# A minibinder on the sheet of a Pseudoclavibacter Amphi-Trp protein

The binder covers a patch of β-sheet on an Amphi-Trp domain-containing protein from Pseudoclavibacter, along with an adjoining loop and the flank of a helix. The surface mixes charged side chains, backbone groups available for hydrogen bonding and a few hydrophobic spots. All structures and effects on binding here are computed, not measured, and may be mistaken.

Target sequence: MSEVKTYMRTASAEADAGEEALTEVTDKLVQRLVEAGAADGVTIPQSEVEVEVLVDDTLNLWDATATWSGTGATSSEPEETPMTGE

Starting binder, 84 residues: SRLERELTRLLDRMAAELRAMLEAGATEQEILDFRDRNHVRMLAILARMSPAEKEAFFARNGRMPFDQMFEAILRYIREELAAQ

Predicted structure:
């Protein structure tokens, strides 16, 4: 039986930082959300993460909120990852 | 204004609580969760402020993204605790 889990992370930047920089902030935000789920044993698919952006040009502020909700993954099948240094 | 006072109180309480968390040895995940909850609270207050109220806040506190402000507070507290 799985419970619904909800995860949220936020990030901020200067609104005039530029498209490339804001994309990088968004990517790191999503990664941090996925990491928050992983700390609880929940695998969050990045494609399901919702990101909302709020911009205030007067304050030069760009704020993003990433959220995900779903049933926690119950991993009972540990996957062996061959990481041989051969 | 009332909203400006709410925002100032939020930030003051955030700094005090962060100090207590660091003294208690809070984990990175606990600090991130705390930061993000306060970020959302700040955004909720800002969303209710008029342009004039926002300008007053900006004039007092500068144009600083929340992440930069939080890091500055965190660094200040860590330096203060290290000096003890």
């Amino acid at each position: 039986m799985s419970e619904v889990k909800t995860y949220m992370r936020t990030a901020s930047a200067e609104a005039d930082a530029g498209e490339e920089a804001l994309t990088e902030v968004t990517d790191k935000l999503v990664q941090r959300l996925v990491e928050a789920g992983a700390a609880d044993g929940v695998t969050i698919p990045q494609s399901e993460v919702e990101v909302e952006v709020l911009v205030d040009d007067t304050l030069n502020l760009w704020d993003a909120t990433a959220t995900w909700s779903g049933t926690g993954a119950t991993s009972s099948e540990p996957e062996e990852t061959p990481m041989t240094g051969e | 204004s009332r909203l400006e006072r709410e925002l100032t109180r939020l930030l003051d309480r955030m700094a005090a609580e962060l100090r207590a968390m660091l003294e208690a040895g809070a984990t990175e995940q606990e600090i991130l969760d705390f930061r993000d909850r306060n970020h959302v609270r700040m955004l909720a207050i800002l969303a209710r402020m008029s342009p004039a109220e926002k300008e007053a806040f900006f004039a007092r506190n500068g144009r600083m993204p929340f992440d930069q402000m939080f890091e500055a507070i965190l660094r200040y507290i860590r330096e203060e605790l290290a000096a003890q």

The binder's helix 2 lies against target M8 to A11 and reaches target D63. Helix 3 and the loop after it meet the target's loop at T58 and L59, while the start of helix 4 hydrogen-bonds to target S12. Each mutant is built on the running best and compared with it. Mutations always refer to the binder.

## The strand from M8 to E14 and its surroundings

H39L+R63V underperforms the starting design in silico by a wide margin. Binder H39, in helix 2, hydrogen-bonds to target T10 and D63, and binder R63, in the loop, to the backbone of target T58. Neither new side chain can make such bonds, and the mutant has no reliable pose, though either mutation could be responsible.

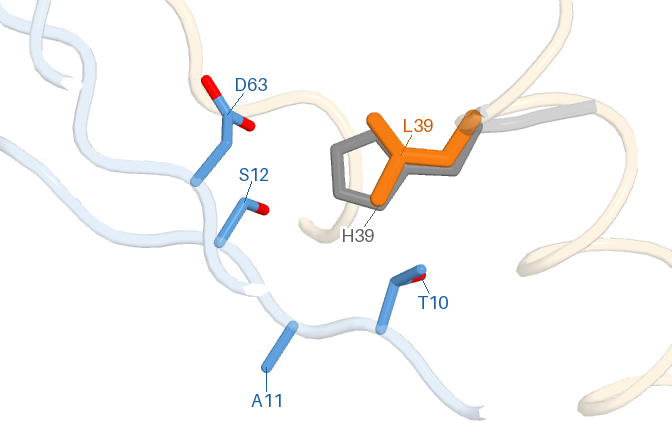
H39L laid onto the earlier pose near target T10, A11, S12 and D63, with the old side chain gray, the new one orange and target residues blue. Dashes in these pictures mark polar contacts in a single prediction; the discussion ignores those that don't recur across predictions.

With R35E+F66I, predicted affinity falls steeply. Binder R35 sits near target R32, so a glutamate might seem a better charge partner, but it cannot donate the arginine's hydrogen bond to the target's T10 backbone. Isoleucine adds β-branching where binder F66 bonds to target S12 through its main chain. No dependable complex emerges to separate these effects.

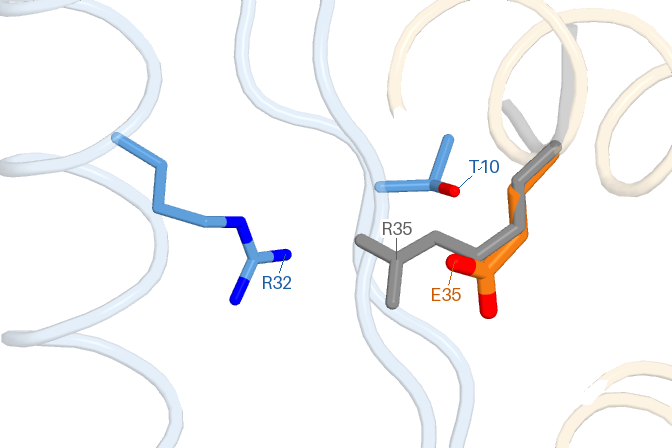
R35E laid onto the earlier pose, with target T10 and R32.

S50T+P65T outperforms the starting design in silico and becomes the running best. Binder position 50 makes no lasting target contact, and the threonine at loop position 65 rests on target S12, A13 and E14 as the proline did. Binder H39 gains contact with target S12, while binder R35 loses its bond to T10. Removing the proline may let the loop settle better, but the pair cannot be disentangled.

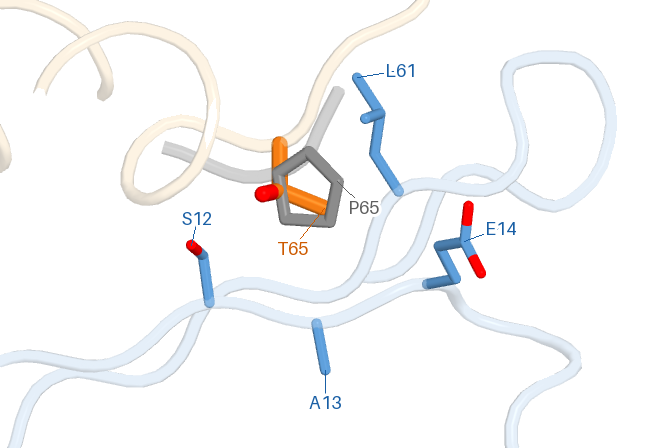
P65T beside target S12, A13, E14 and L61.

H39S+F66L sharply decreases predicted affinity, and the binder's placement becomes uncertain. Serine is probably too short to bridge target T10 and D63 as the histidine does. The loss of the aromatic ring at binder position 66 could also contribute.

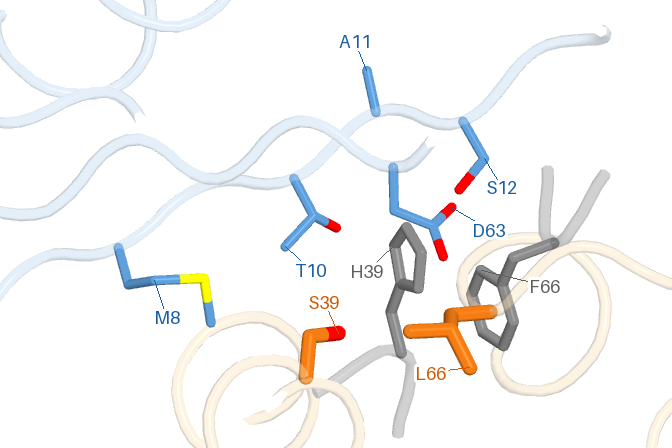
H39S+F66L with target M8, T10, A11, S12 and D63.

D36P+V40L also underperforms badly in silico, with no credible docking. Binder D36 forms a salt bridge with target R9 and a hydrogen bond to T10, and binder V40 leans on target M8. Proline removes the charge and probably distorts helix 2, while leucine may crowd the methionine.

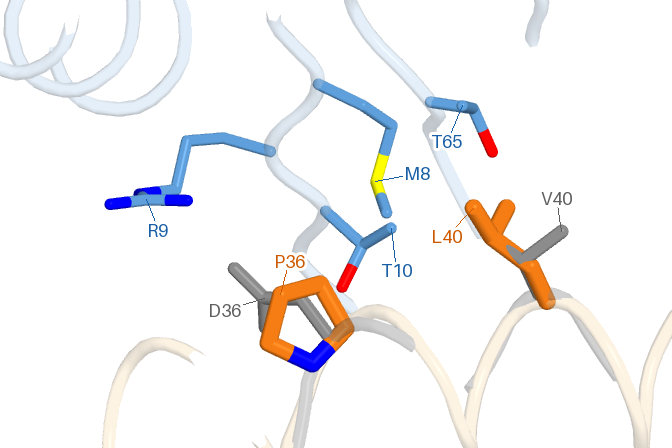
D36P+V40L laid onto the earlier pose, with target M8, R9, T10 and T65.

F66Y increases predicted affinity and is carried forward. The main-chain hydrogen bond to target S12 persists, and the added hydroxyl makes no new steady contact. The gain belongs to this mutation at the start of helix 4, but the contacts do not explain it.

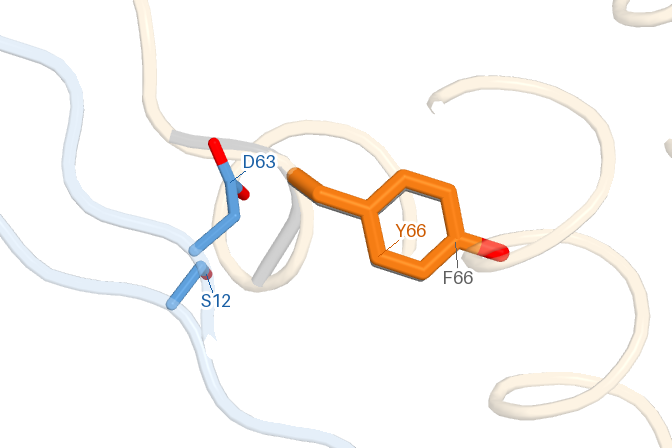
F66Y near target S12 and D63.

## The T58–L59 loop and the body of the binder

For E55Y+R63Y, predicted affinity drops far below that of the running best. Binder E55, in helix 3, only grazes target T58 and L59, while binder R63 lies against L59. The mutant cannot be placed with confidence; perhaps rigid rings fit this loop less well than flexible charged chains.

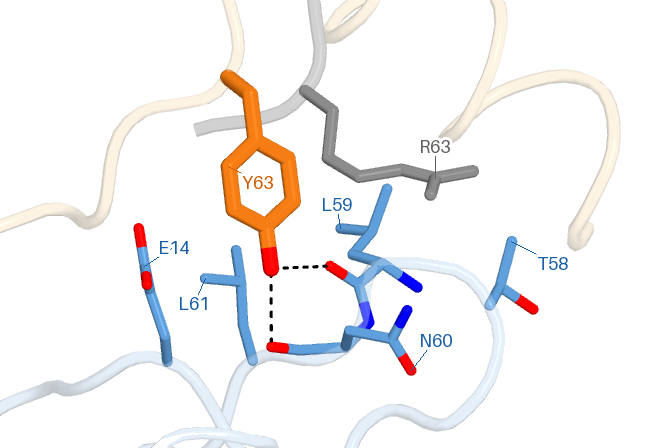
R63Y with target E14, T58, L59, N60 and L61.

F34L+E71D outperforms the running best in silico and replaces it. Neither position, in helices 2 and 4 respectively, contacts the target steadily before or after. Elsewhere, binder Q29 recovers a hydrogen bond to target R9 and settles against target A36 and A39, while binder H39 loses contact with S12. A small shift in the binder's helices could account for this, though neither mutation is tested alone.

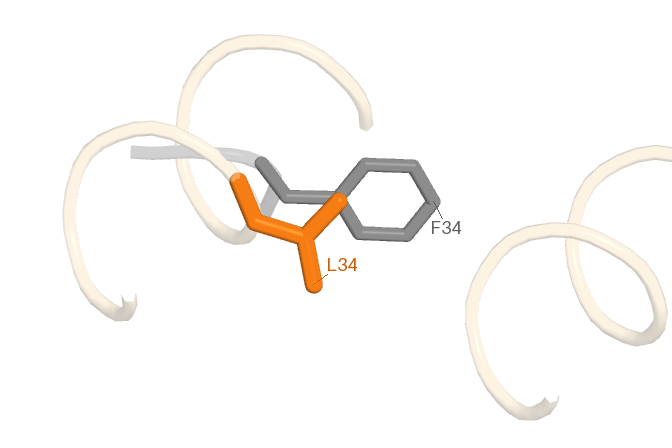
F34L, with no target residue close enough to be drawn.

## Helix 2 against R9, T10 and D63

H39Y on its own causes a large decrease in predicted affinity and leaves no trustworthy pose. The histidine bonds to target T10 and D63 while resting on A11. Tyrosine can hydrogen-bond too, but its hydroxyl sits much farther out. Together with the leucine and serine mutants, this suggests that the site needs both histidine's size and its polarity.

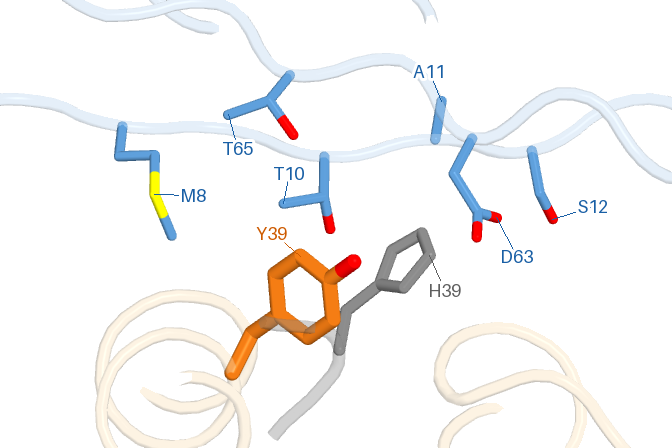
H39Y among target M8, T10, A11, S12, D63 and T65.

L43E strongly underperforms in silico. The leucine, one turn along from binder H39, sits against target D63. Glutamate would put a negative charge beside that aspartate, a plausible reason why no convincing complex forms.

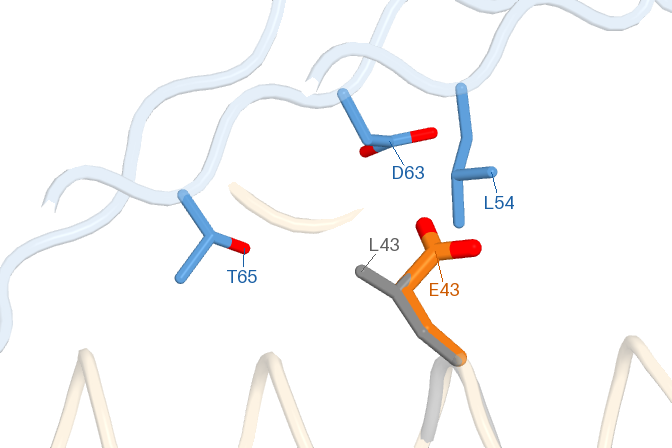
L43E laid onto the earlier pose, with target L54, D63 and T65.

Predicted affinity plunges with D36M, and the binding mode is no longer well defined. Methionine suits a helix and could still touch target M8, but it cannot replace the aspartate's salt bridge to R9 or its hydrogen bonds to the side chain and backbone of T10. Those polar interactions look essential, so helix distortion need not be the whole story for the earlier proline.

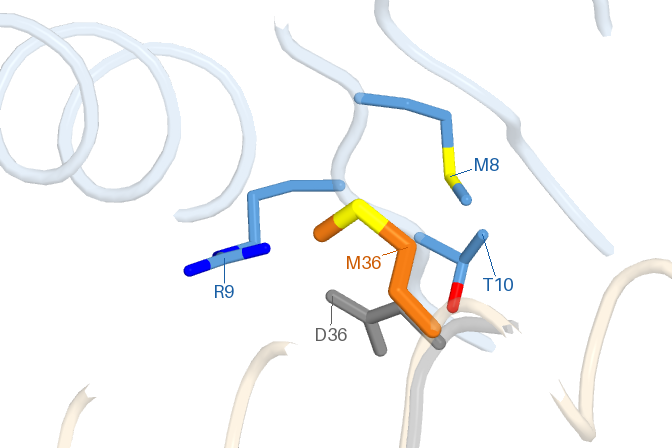
D36M laid onto the earlier pose, with target M8, R9 and T10.

## Helix 4 at S12, with partners along the strand

D33Y+D67T underperforms the running best heavily in silico. Binder D33 forms another salt bridge with target R9, which tyrosine cannot do. Binder D67 lies on target A11 and S12 and hydrogen-bonds to both the backbone and side chain of the serine. With both carboxylates gone the pose is unresolved, and the loss cannot be assigned to either.

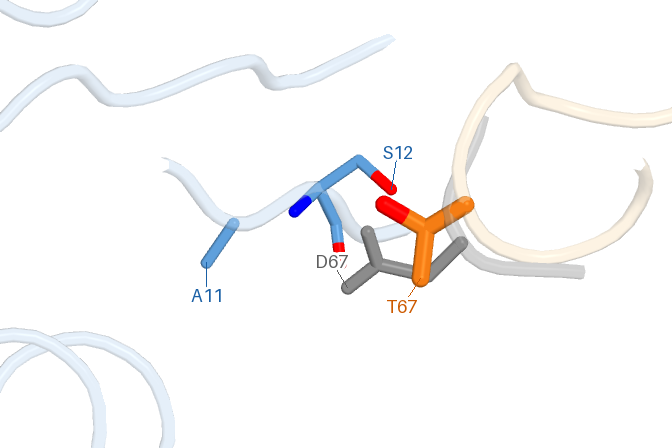
D67T laid onto the earlier pose, with target A11 and S12.

R63G+D67E brings a steep decrease in predicted affinity, again without a reliable complex. Glycine removes the binder arginine that now covers target L59 and bonds to its backbone. Glutamate keeps the charge at position 67, but its extra methylene may carry the carboxylate past target S12.

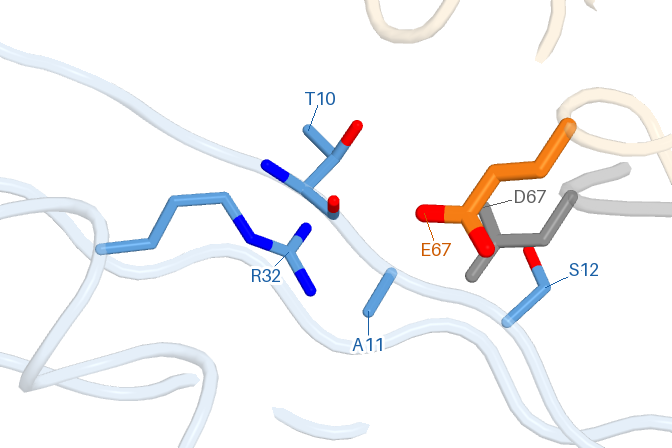
D67E with target T10, A11, S12 and R32.

R35H+D67E likewise underperforms by a long way in silico, although here the contacts can be read. Binder R35 had regained its bond to the target's T10 backbone; histidine only brushes that residue. Binder E67 skims target A11 and S12 without the aspartate's hydrogen bonds, which supports the idea that length matters. Binder K54 picks up target T58, but binder H39, F58 and R63 all lose contacts, suggesting a general loosening.

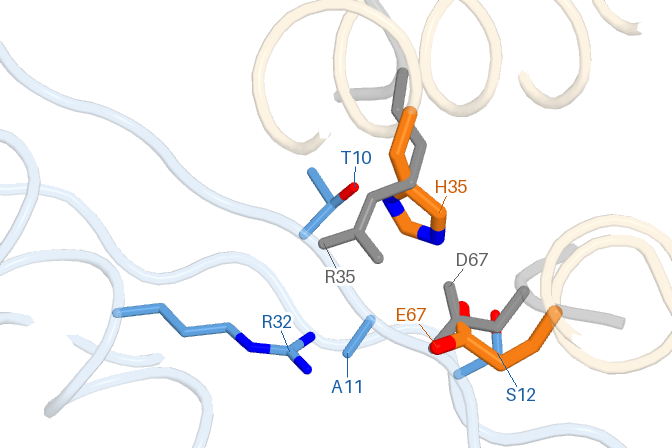
R35H+D67E near target T10, A11, S12 and R32.

With D36L+D67H, predicted affinity decreases greatly and no clear binding mode remains. Leucine approximates aspartate's shape but offers no polar group to target R9 or T10, and histidine is probably too bulky for the arrangement at S12. Since methionine alone at position 36 is so damaging, this says little about position 67.

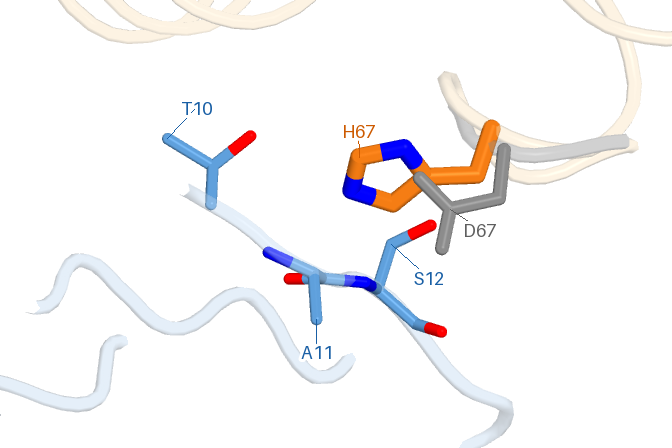
D67H laid onto the earlier pose, with target T10, A11 and S12.

## The rim at M8 and L59

R37Y markedly underperforms in silico. The arginine, in helix 2, makes only glancing contact with target M8, and the tyrosine makes no steady contact. Farther off, binder E55 gains contact with target T58, binder F58 leaves target L61, and binder R63 loses its bond to the L59 backbone. The local contacts do not explain so large an effect, which may be indirect.

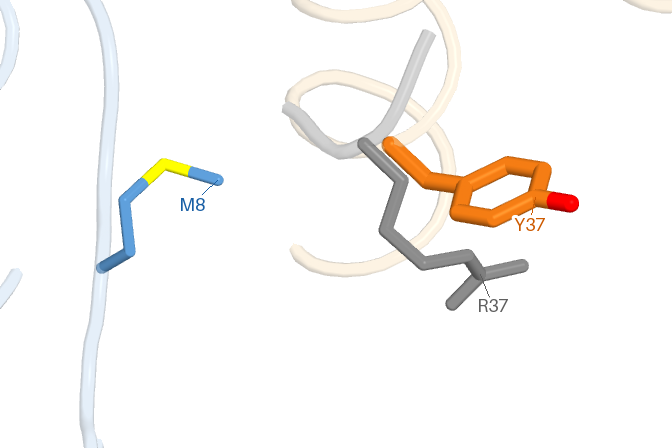
R37Y near target M8.

V40A+E55L decreases predicted affinity, though less drastically. Alanine hardly reaches target M8, where the valine sat snugly, and binder L32 loses contact with target R32. The new leucine at 55 does rest on target T58, but that added contact is not enough to make the pair favorable.

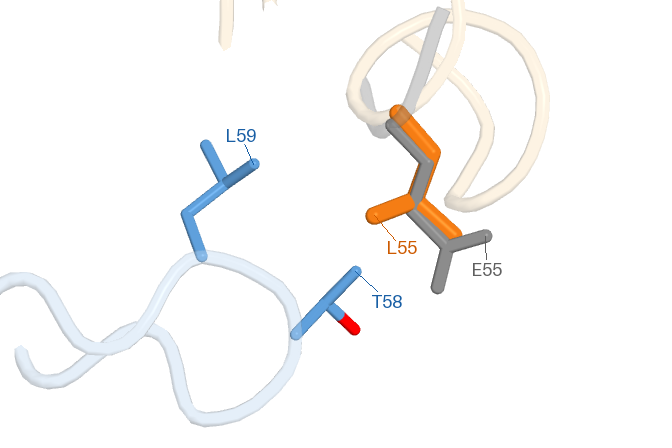
E55L beside target T58 and L59.

E55P+F58E underperforms severely in silico and yields no dependable pose. Binder F58 covers target L59 and L61, a hydrophobic patch poorly suited to a carboxylate. The proline may also disrupt helix 3, so both mutations are suspect.

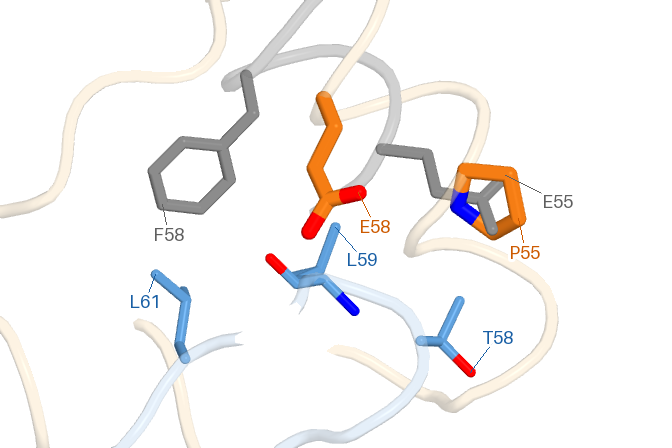
E55P+F58E laid onto the earlier pose, with target T58, L59 and L61.

E55L+R63H lowers predicted affinity substantially. Neither new residue holds a steady target contact, so the arginine's hydrogen bond and packing at target L59 are gone. Binder H39 also loses target A11, and binder T65 loses E14. The milder result for V40A+E55L points toward the histidine as the larger problem, but position 63 is never mutated alone.

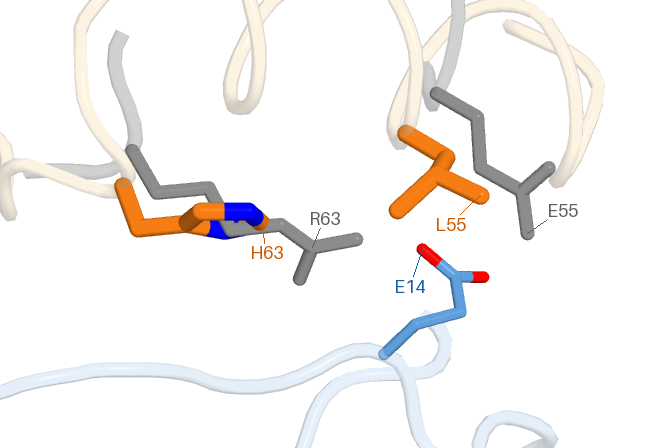
E55L+R63H, with the old binder laid onto the new pose and target E14 drawn.

## The whole interface

The best design carries F34L+S50T+P65T+F66Y+E71D. It far outperforms the starting design in silico, and its interface is modelled with confidence.

Final binder: SRLERELTRLLDRMAAELRAMLEAGATEQEILDLRDRNHVRMLAILARMTPAEKEAFFARNGRMTYDQMFDAILRYIREELAAQ

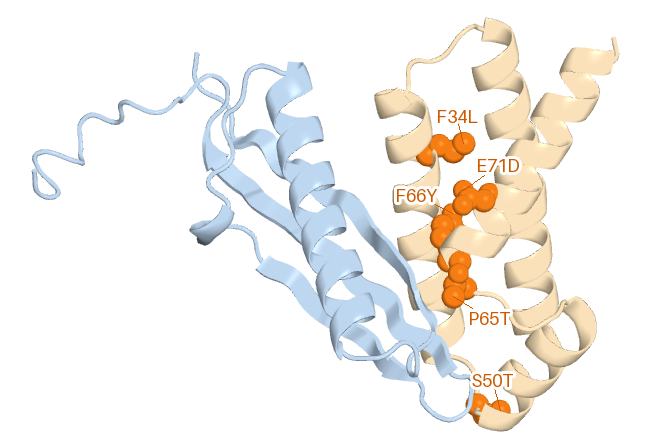
The final complex, with the target pale blue, the binder pale orange and side chains that differ from the start as orange spheres.

The predictions favor precise polar contacts along the target's strand. The best-supported binder residues are D36, a carboxylate for target R9 and T10, and H39, a compact polar ring between target T10 and D63. Binder D33 and Q29 add bonds to R9. Paired mutations also argue, less directly, for keeping binder R35 at the T10 backbone, the short carboxylate of D67 at S12, and R63 at the target's loop, where binder K54 pairs with target D56.

Around this polar core, the models prefer hydrophobic side chains: binder V40 on target M8, L43 against target D63, and F58 over target L59 and L61. Tyrosine is favored over phenylalanine at binder position 66, and the other gains come from modest mutations at the rim or away from the target. The predictions count against an acid beside target D63, hydrophobic or bulky substitutes for the hydrogen-bonding residues, tyrosine at binder position 37, and probably proline within helices 2 and 3.